# Side-chain replacements in a minibinder against an MmcQ/YjbR family protein

The target was a bacterial DNA-binding protein of the MmcQ/YjbR family, or possibly one domain of it: MGPDDVRILALMLPEAVAGAHSGNPDFRVGGRVFATLWVEEARVVLRLAPADQAALCEAEPDLFAPLDGAWGRRGWTNLDLDLCPEETLRAALLGAWRTTAPAELRAAYADLG

The starting design was an 86-residue minibinder: RRFFFFFESAEDIRDWLARVLRMFREYLREAARADDDDDDAFLFYQSFEFLRRRLRYLRTRALFMGDDGGIVAKLDRLMDRLDRVA

Backbone model:
Amino acid sequence: MGPDDVRILALMLPEAVAGAHSGNPDFRVGGRVFATLWVEEARVVLRLAPADQAALCEAEPDLFAPLDGAWGRRGWTNLDLDLCPEETLRAALLGAWRTTAPAELRAAYADLG
Amino acid sequence: RRFFFFFESAEDIRDWLARVLRMFREYLREAARADDDDDDAFLFYQSFEFLRRRLRYLRTRALFMGDDGGIVAKLDRLMDRLDRVA
């Protein structure tokens, strides 16, 4: 998958908006960041619940890895786009959105996937 | 397939260094104000790690190109400054 696929799939999620920090794209819901995009490195960083992070990193260690240090322990997770299937990217972005979205919005879209 | 940056001239490296220095100054200002749970602290830490990786890549390229302009020494000083901030 590529950077444009990340933009399309992230912005399809309810109330997701595009942002940027120091020229690097990010994606937000409820004013909070759920994903950052590192175009030059073919990499996405996802805000995941620590249990979801552990499951993904165990299941697909070639695609998912925690960030180093405290950010990784809080659930921030690298995803390598080069070999990432679309289905995997969709599910990961949805998981990050659900971790980050306000409770009311999350409840309104509980059947997204 | 990964995207790699190839610098074609010393001017390209100088332009990239100017961008890196601007990002580094922004990081210093925000690090003084952010707490550990703030999204801004996370975003600036990610930018800092990205800069570190880019500096290592630039250093490798400068060595390959013969480093006629002392670019390796400039990059080493900048990396030392980044390490002292972290």
């Amino acid at each position: 998958m590529g950077p444009d696929d990340v933009r399309i799939l992230a912005l399809m999620l309810p109330e997701a908006v595009a942002g940027a920090h120091s020229g690097n794209p990010d994606f937000r819901v409820g004013g909070r960041v759920f994903a950052t995009l590192w175009v030059e490195e073919a990499r996405v960083v996802l805000r995941l619940a620590p249990a979801d992070q552990a499951a993904l990193c165990e299941a697909e260690p070639d695609l998912f890895a925690p960030l180093d240090g405290a950010w990784g322990r809080r659930g921030w997770t690298n995803l390598d786009l080069d070999l990432c299937p679309e289905e995997t990217l969709r599910a990961a972005l949805l998981g990050a959105w659900r971790t980050t979205a306000p409770a009311e919005l999350r409840a309104a879209y509980a059947d997204l996937g | 397939r990964r995207f790699f940056f190839f610098f074609e001239s010393a001017e390209d490296i100088r332009d990239w260094l100017a961008r890196v220095l601007r990002m580094f100054r922004e990081y210093l200002r925000e690090a003084a104000r952010a707490d550990d749970d703030d999204d801004d602290a996370f975003l600036f830490y990610q930018s800092f790690e990205f800069l570190r990786r880019r500096l290592r890549y630039l250093r490798t390229r400068a060595l390959f190109m013969g480093d006629d302009g002392g670019i390796v020494a400039k990059l080493d000083r900048l990396m030392d400054r980044l390490d002292r901030v972290a």

The site on the target spanned strands, loops and helices. It offered aromatic and aliphatic side chains (H21, V33, W38, V45, L67, W71, W76), basic ones (R32, R43, R47, R74) and the acidic pair E40 and E41. The starting binder met this surface mainly with its second helix and the loop preceding it.

All structures and binding effects described here were computed, not measured. Each mutant was made from the best binder so far, called the reference, and compared with it.

## F5R

Replacing F5 with arginine was computed to be neutral. This position in the binder's N-terminal loop made no lasting contact with the target as either residue. Binder R53 stopped packing against target E41, at no evident cost. The starting design remained the reference.

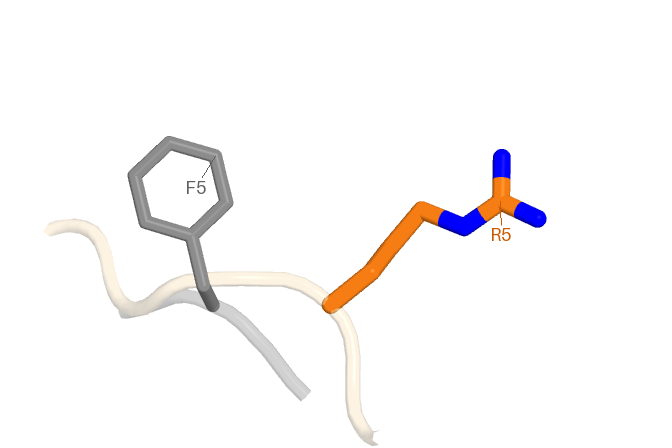
F5R with the old binder overlaid on the new pose, the old side chain gray and the new one orange; target residues, blue in the close-ups, are too distant to appear here. Dashes in these pictures mark polar contacts in a single prediction; a bond that most other predictions lack is treated as absent in the text.

## F5K and D39L

Together, F5K and D39L were computed to be unfavorable. Binder F5 had no steady partner, but D39, on the second helix, had formed salt bridges with target R32 and R47, packed against R32 and V33, and hydrogen-bonded to the V33 backbone. A leucine side chain can make none of those polar bonds. That was the likelier cause, although the replacements were not separated and the mutant could not be placed reliably on the target.

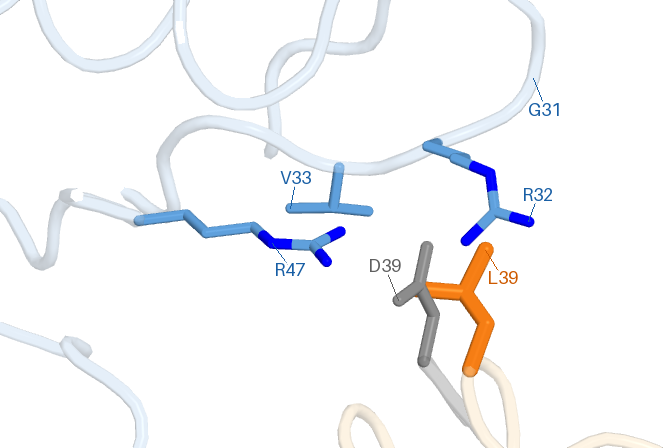
D39L beside target G31, R32, V33 and R47.

## M23T

M23T made no appreciable computed difference and was not kept. The methionine, on the binder's first helix, had only grazed target N24, so a shorter, more polar residue may have had little to lose. The mutant's pose was uncertain, leaving the threonine's contacts unknown.

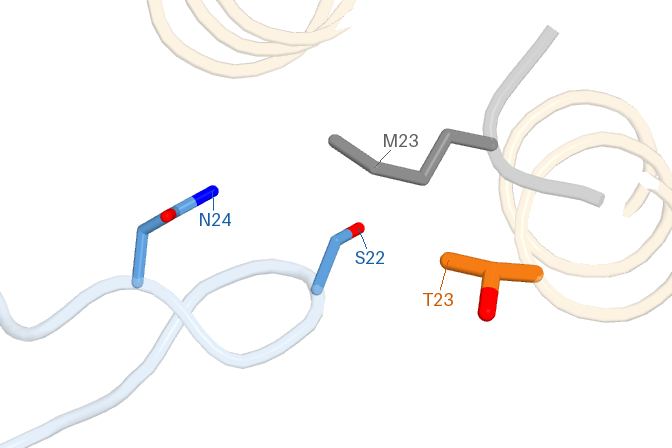
M23T near target S22 and N24.

## R2Y and F50L

The mutant carrying R2Y and F50L was computed to be unfavorable, and it had no dependable pose. Binder R2, in the N-terminal loop, had been free of the target, whereas F50 on the second helix had lain against target W38, E40 and E41. Leucine may have covered that patch less well than a flat ring, but a contribution from R2Y could not be excluded.

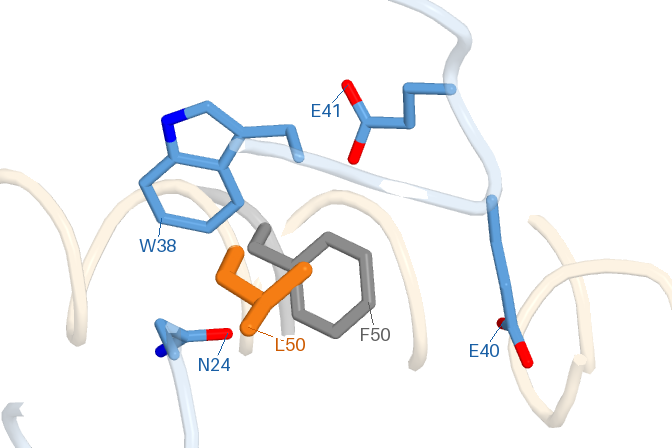
F50L with target N24, W38, E40 and E41.

## D39F and F42M

An unfavorable effect was computed for D39F with F42M. Both altered well-connected residues of the binder's second helix. D39F removed the charge that paired with target R32 and R47, and F42M put a flexible chain in place of the ring nestled among target V45, L67, W71 and W76. Either loss could have been responsible, and the modelled complex was too uncertain to distinguish them.

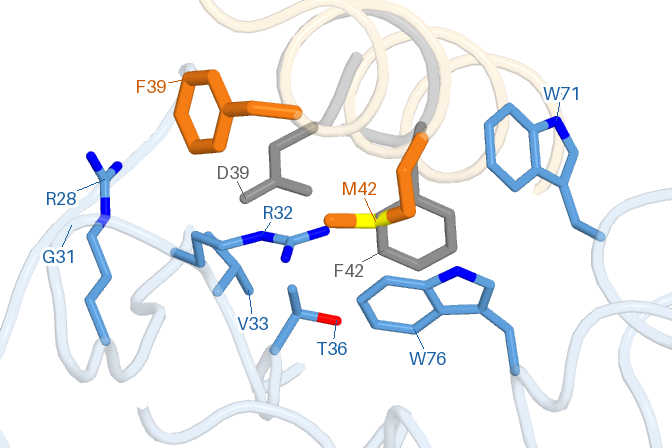
D39F and F42M among target R28, G31, R32, V33, T36, W71 and W76.

## R53A

Shortening R53 to alanine was computed to be unfavorable. From the binder's second helix, the arginine had packed against target E41 and formed a salt bridge with it, while lying near the like charge of target R43. No reliable pose emerged, but the result suggested that the attraction had been worth more than any relief from repulsion.

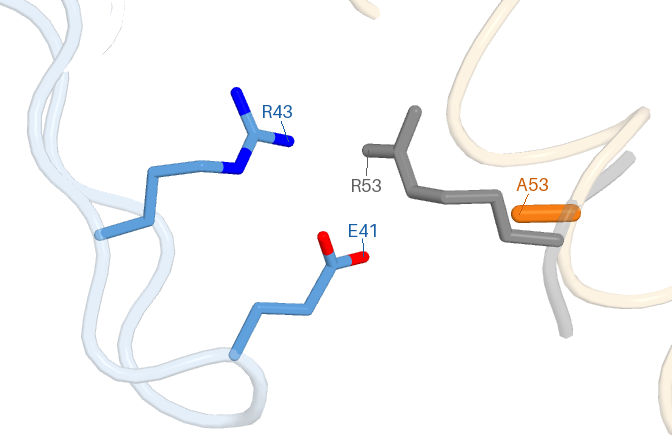
R53A beside target E41 and R43.

## R1Y

R1Y was computed to be neutral, so the reference stayed the same. The binder's first residue had only brushed target D82, and tyrosine found no stable partner. Chain ends are often mobile, which may explain why so marginal a contact was dispensable.

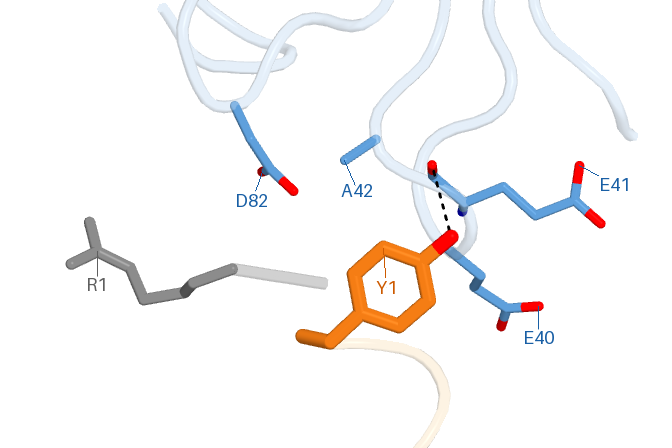
R1Y with target E40, E41, A42 and D82, the old binder overlaid on the new pose.

## Y27F

Y27F was computed to be strongly favorable, and this mutant became the reference. The tyrosine on the binder's first helix had made no steady target contact, but phenylalanine packed against target S22. Its helical neighbors also engaged: binder M23 met target G23, and binder E30 packed against target H21 and hydrogen-bonded to the S22 backbone.

The second helix gave up some contacts in exchange. Binder L43 and R53 no longer packed against target V33 and E41, respectively, and binder R54 lost its salt bridge to target E40. A hydroxyl is costly to bury without a partner, so its removal plausibly let the first helix settle against the target.

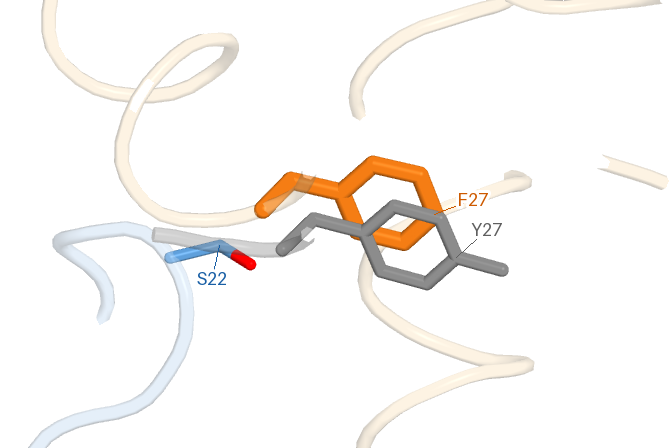
Y27F beside target S22, the old binder overlaid on the new pose.

## F42W

Enlarging F42 to tryptophan was computed to be strongly unfavorable. The binder's phenylalanine had occupied the hydrophobic pocket of target V45, L67, W71 and W76, and the mutant could not be positioned with confidence. The larger indole probably did not fit a space that suited a phenyl ring.

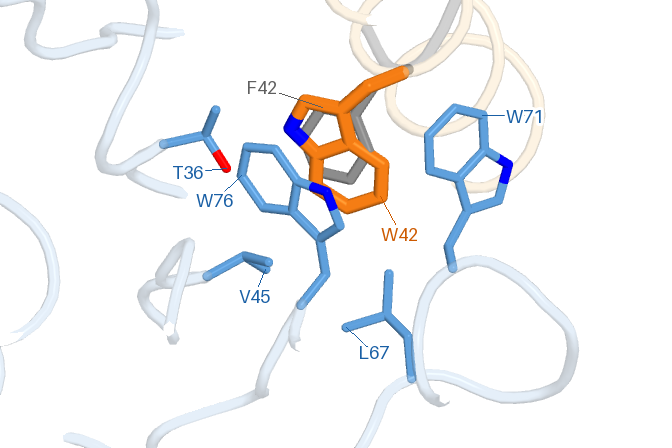
F42W among target T36, V45, L67, W71 and W76.

## Q46V

For Q46V, the computed effect was unfavorable. Both residues packed against target W38 from the second helix, so the contact changes lay elsewhere. Binder M23 left target G23, and binder F50 traded target N24 and E40 for R43. Binder W16 gained packing with target E40, and binder R54 a hydrogen bond to target N24. Valine, which branches close to the backbone and suits helices poorly, may have nudged the interface into a worse arrangement.

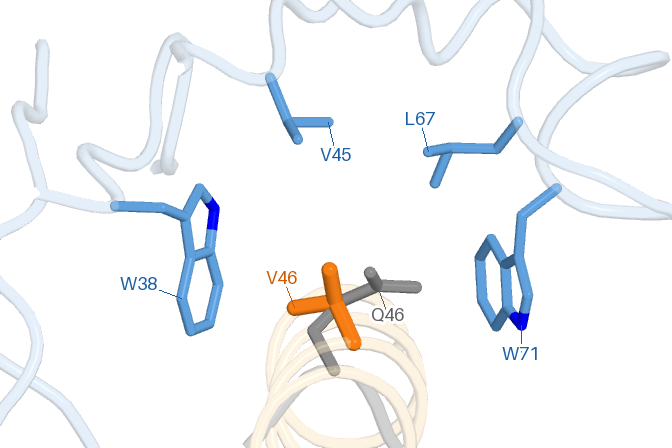
Q46V with target W38, V45, L67 and W71.

## A41V and F50L

Combining A41V with F50L was computed to be highly unfavorable and left no trustworthy pose. On the binder's second helix, A41 had rested against target W71, and F50 against target N24, W38, E40 and E41. F50L had now appeared in two unfavorable mutants, which cast suspicion on it without isolating it. The branched valine could also have strained the helix.

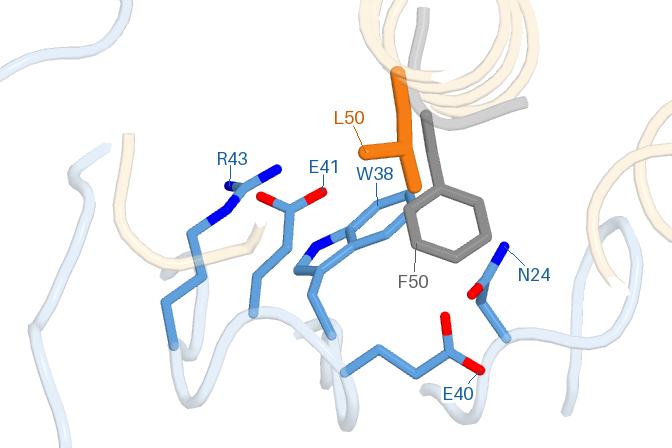
F50L with target N24, W38, E40, E41 and R43.

## D38E

D38E was computed to be favorable and joined Y27F in the reference. The aspartate, at the start of the binder's second helix, had scarcely reached target W71. Glutamate packed against that ring and formed a salt bridge with target R74. One extra methylene apparently carried the same charge far enough to find a partner.

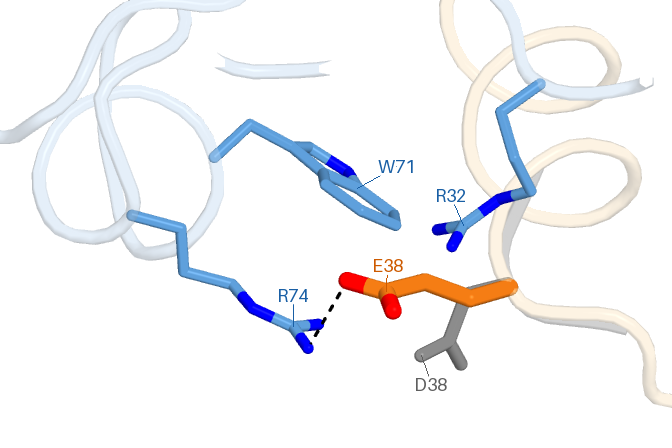
D38E beside target R32, W71 and R74.

## F4H and L43F

A strongly unfavorable effect was computed for F4H with L43F. Binder F4, in the N-terminal loop, had no persistent contact, while L43 on the second helix had packed against target H21. Crowding by a rigid ring at position 43 was a reasonable explanation, though the pose was unresolved and neither replacement was tried alone.

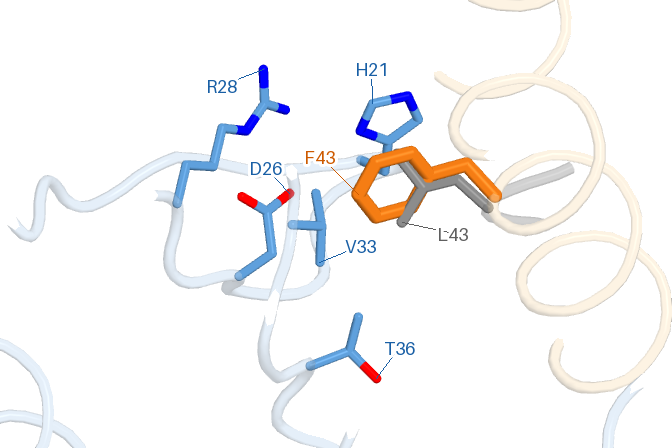
L43F among target H21, D26, R28, V33 and T36.

## F5N and Q46W

The pair F5N and Q46W was computed to be very unfavorable, with no well-defined complex. Binder F5 had not engaged the target, so suspicion fell mainly on Q46, which had lain against target W38. Tryptophan may have been too bulky there. Taken with Q46V, this suggested that a more hydrophobic side chain was no substitute for glutamine's slender shape.

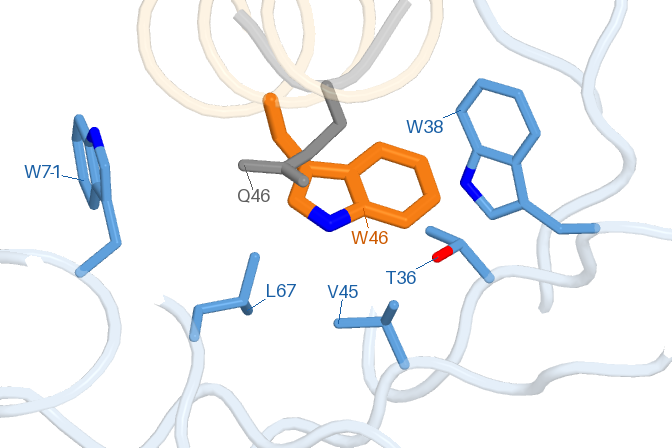
Q46W among target T36, W38, V45, L67 and W71.

## R19Y and M23E

R19Y and M23E together were computed to be strongly unfavorable. On the binder's first helix, R19 had formed a salt bridge with target E40, and M23 had packed against target G23. The mutant removed the positive charge and put a negative one where a nonpolar chain had been. Either could have hurt, and its placement was too doubtful to say which. The earlier tolerance of M23T was a poor guide, because it predated the contact with target G23.

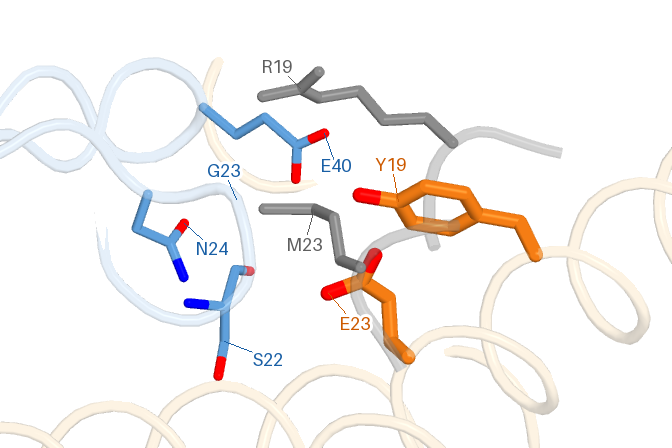
R19Y and M23E near target S22, G23, N24 and E40.

## F50Y

Adding a hydroxyl through F50Y was computed to be unfavorable. The binder's ring still lay against target W38 and E41 but lost its contacts with target N24 and E40. Binder L43 regained target V33, which did not make up the difference. Aromatic character alone thus seemed insufficient, perhaps because the polar tip changed how the ring sat.

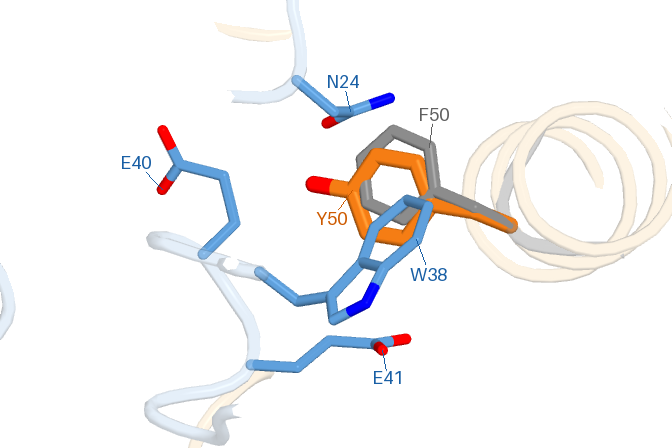
F50Y with target N24, W38, E40 and E41.

## S47T and F50Y

When S47T accompanied F50Y, the result was computed to be unfavorable. Binder S47, on the second helix, had hydrogen-bonded to target H21, whereas threonine only skimmed target H21, S22, N24 and W38. Binder Y50 kept its packing with target W38 and E41 and now hydrogen-bonded to E40. Binder E30 gained packing with target S22, but binder M23 lost target G23. The new contacts did not rescue the tyrosine, and the threonine's own effect remained unclear.

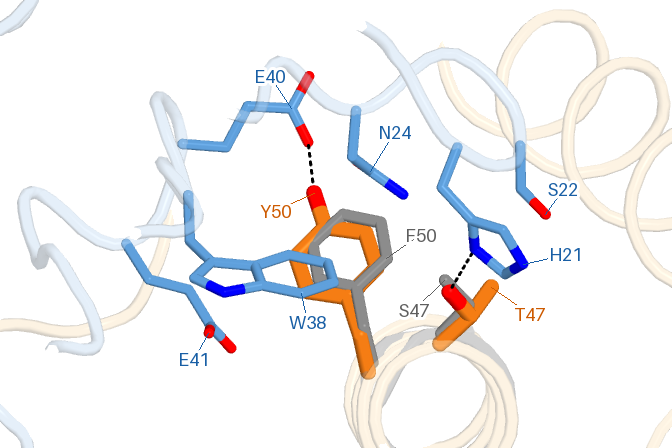
S47T and F50Y with target H21, S22, N24, W38, E40 and E41.

## R1S

The computed effect of R1S was negligible, and it was not carried forward. Neither arginine nor serine held a target contact at the binder's N-terminus, in keeping with the indifference to R1Y.

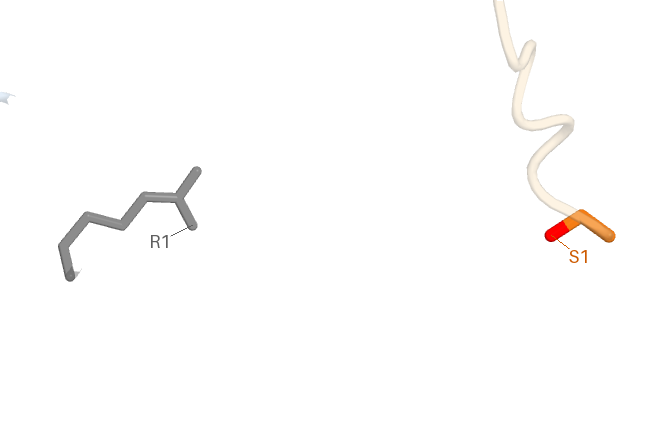
R1S with the old binder overlaid on the new pose and no target residue near enough to draw.

## F5R and A41Q

F5R with A41Q was computed to be favorable, and both entered the reference. Binder R5 formed a salt bridge with target D82, where phenylalanine had had no steady partner. Binder Q41 packed against target W71, as alanine had, and binder E26 gained a hydrogen bond to the backbone of target G23. The new polar bonds may explain the gain, but neither replacement could be credited alone: F5R had been neutral by itself in the starting design, and A41Q was never tried separately.

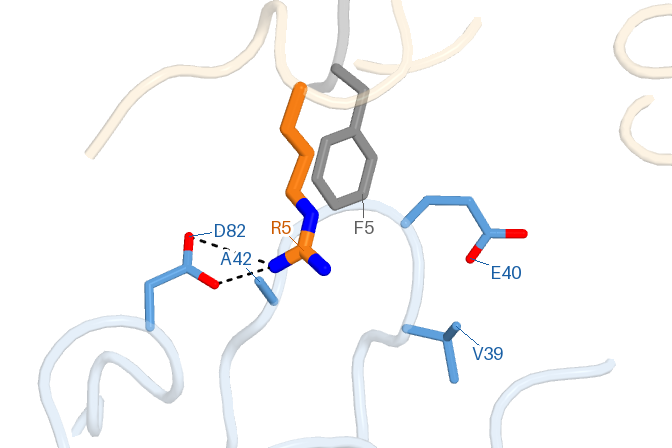
F5R near target V39, E40, A42 and D82.

## The resulting design

The best design overall carried F5R, Y27F, D38E and A41Q, and its predicted binding was far more favorable than that of the start: RRFFRFFESAEDIRDWLARVLRMFREFLREAARADDDEDDQFLFYQSFEFLRRRLRYLRTRALFMGDDGGIVAKLDRLMDRLDRVA

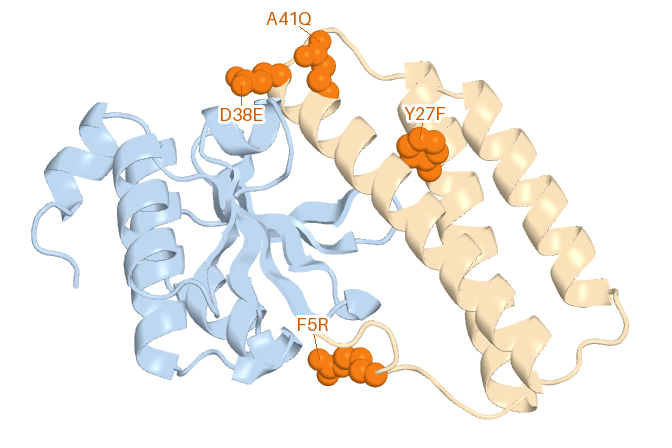
The whole final complex, with the target pale blue, the binder pale orange and the side chains that differ from the start as orange spheres.

## What this target wants from a binder

The predictions favored a closely fitted core on the binder's second helix: F42 in the pocket of target V45, L67, W71 and W76, L43 against target H21, and Q46 and F50 against target W38. Binder Q41 and Y45 added packing with target W71, and the small S47 hydrogen-bonded to target H21.

Around that core, they favored complementary charges. Binder E38 reached target R32 and R74, and binder D39 paired with target R32 and R47. Binder R5, R19 and R53 met target D82, E40 and E41, respectively. Single replacements supported glutamate at 38 and arginine at 53, while the other pairings rested on modelled contacts and double mutants.

On the first helix, phenylalanine in place of tyrosine at 27 gave the largest predicted gain. Its own contact with target S22 was not evident in the final complex, so its value may have lain in helping binder M23, E26 and E30 settle along target H21 to G23.

The predictions argued against tryptophan at binder position 42, valine at 46, tyrosine at 50 and alanine at 53. Less directly, double mutants warned against a hydrophobic residue at 39, large rings at 43 or 46, leucine at 50, and combining the loss of R19 with an acid at 23. A new contact did not ensure better predicted binding, so each replacement had to be judged across the whole interface.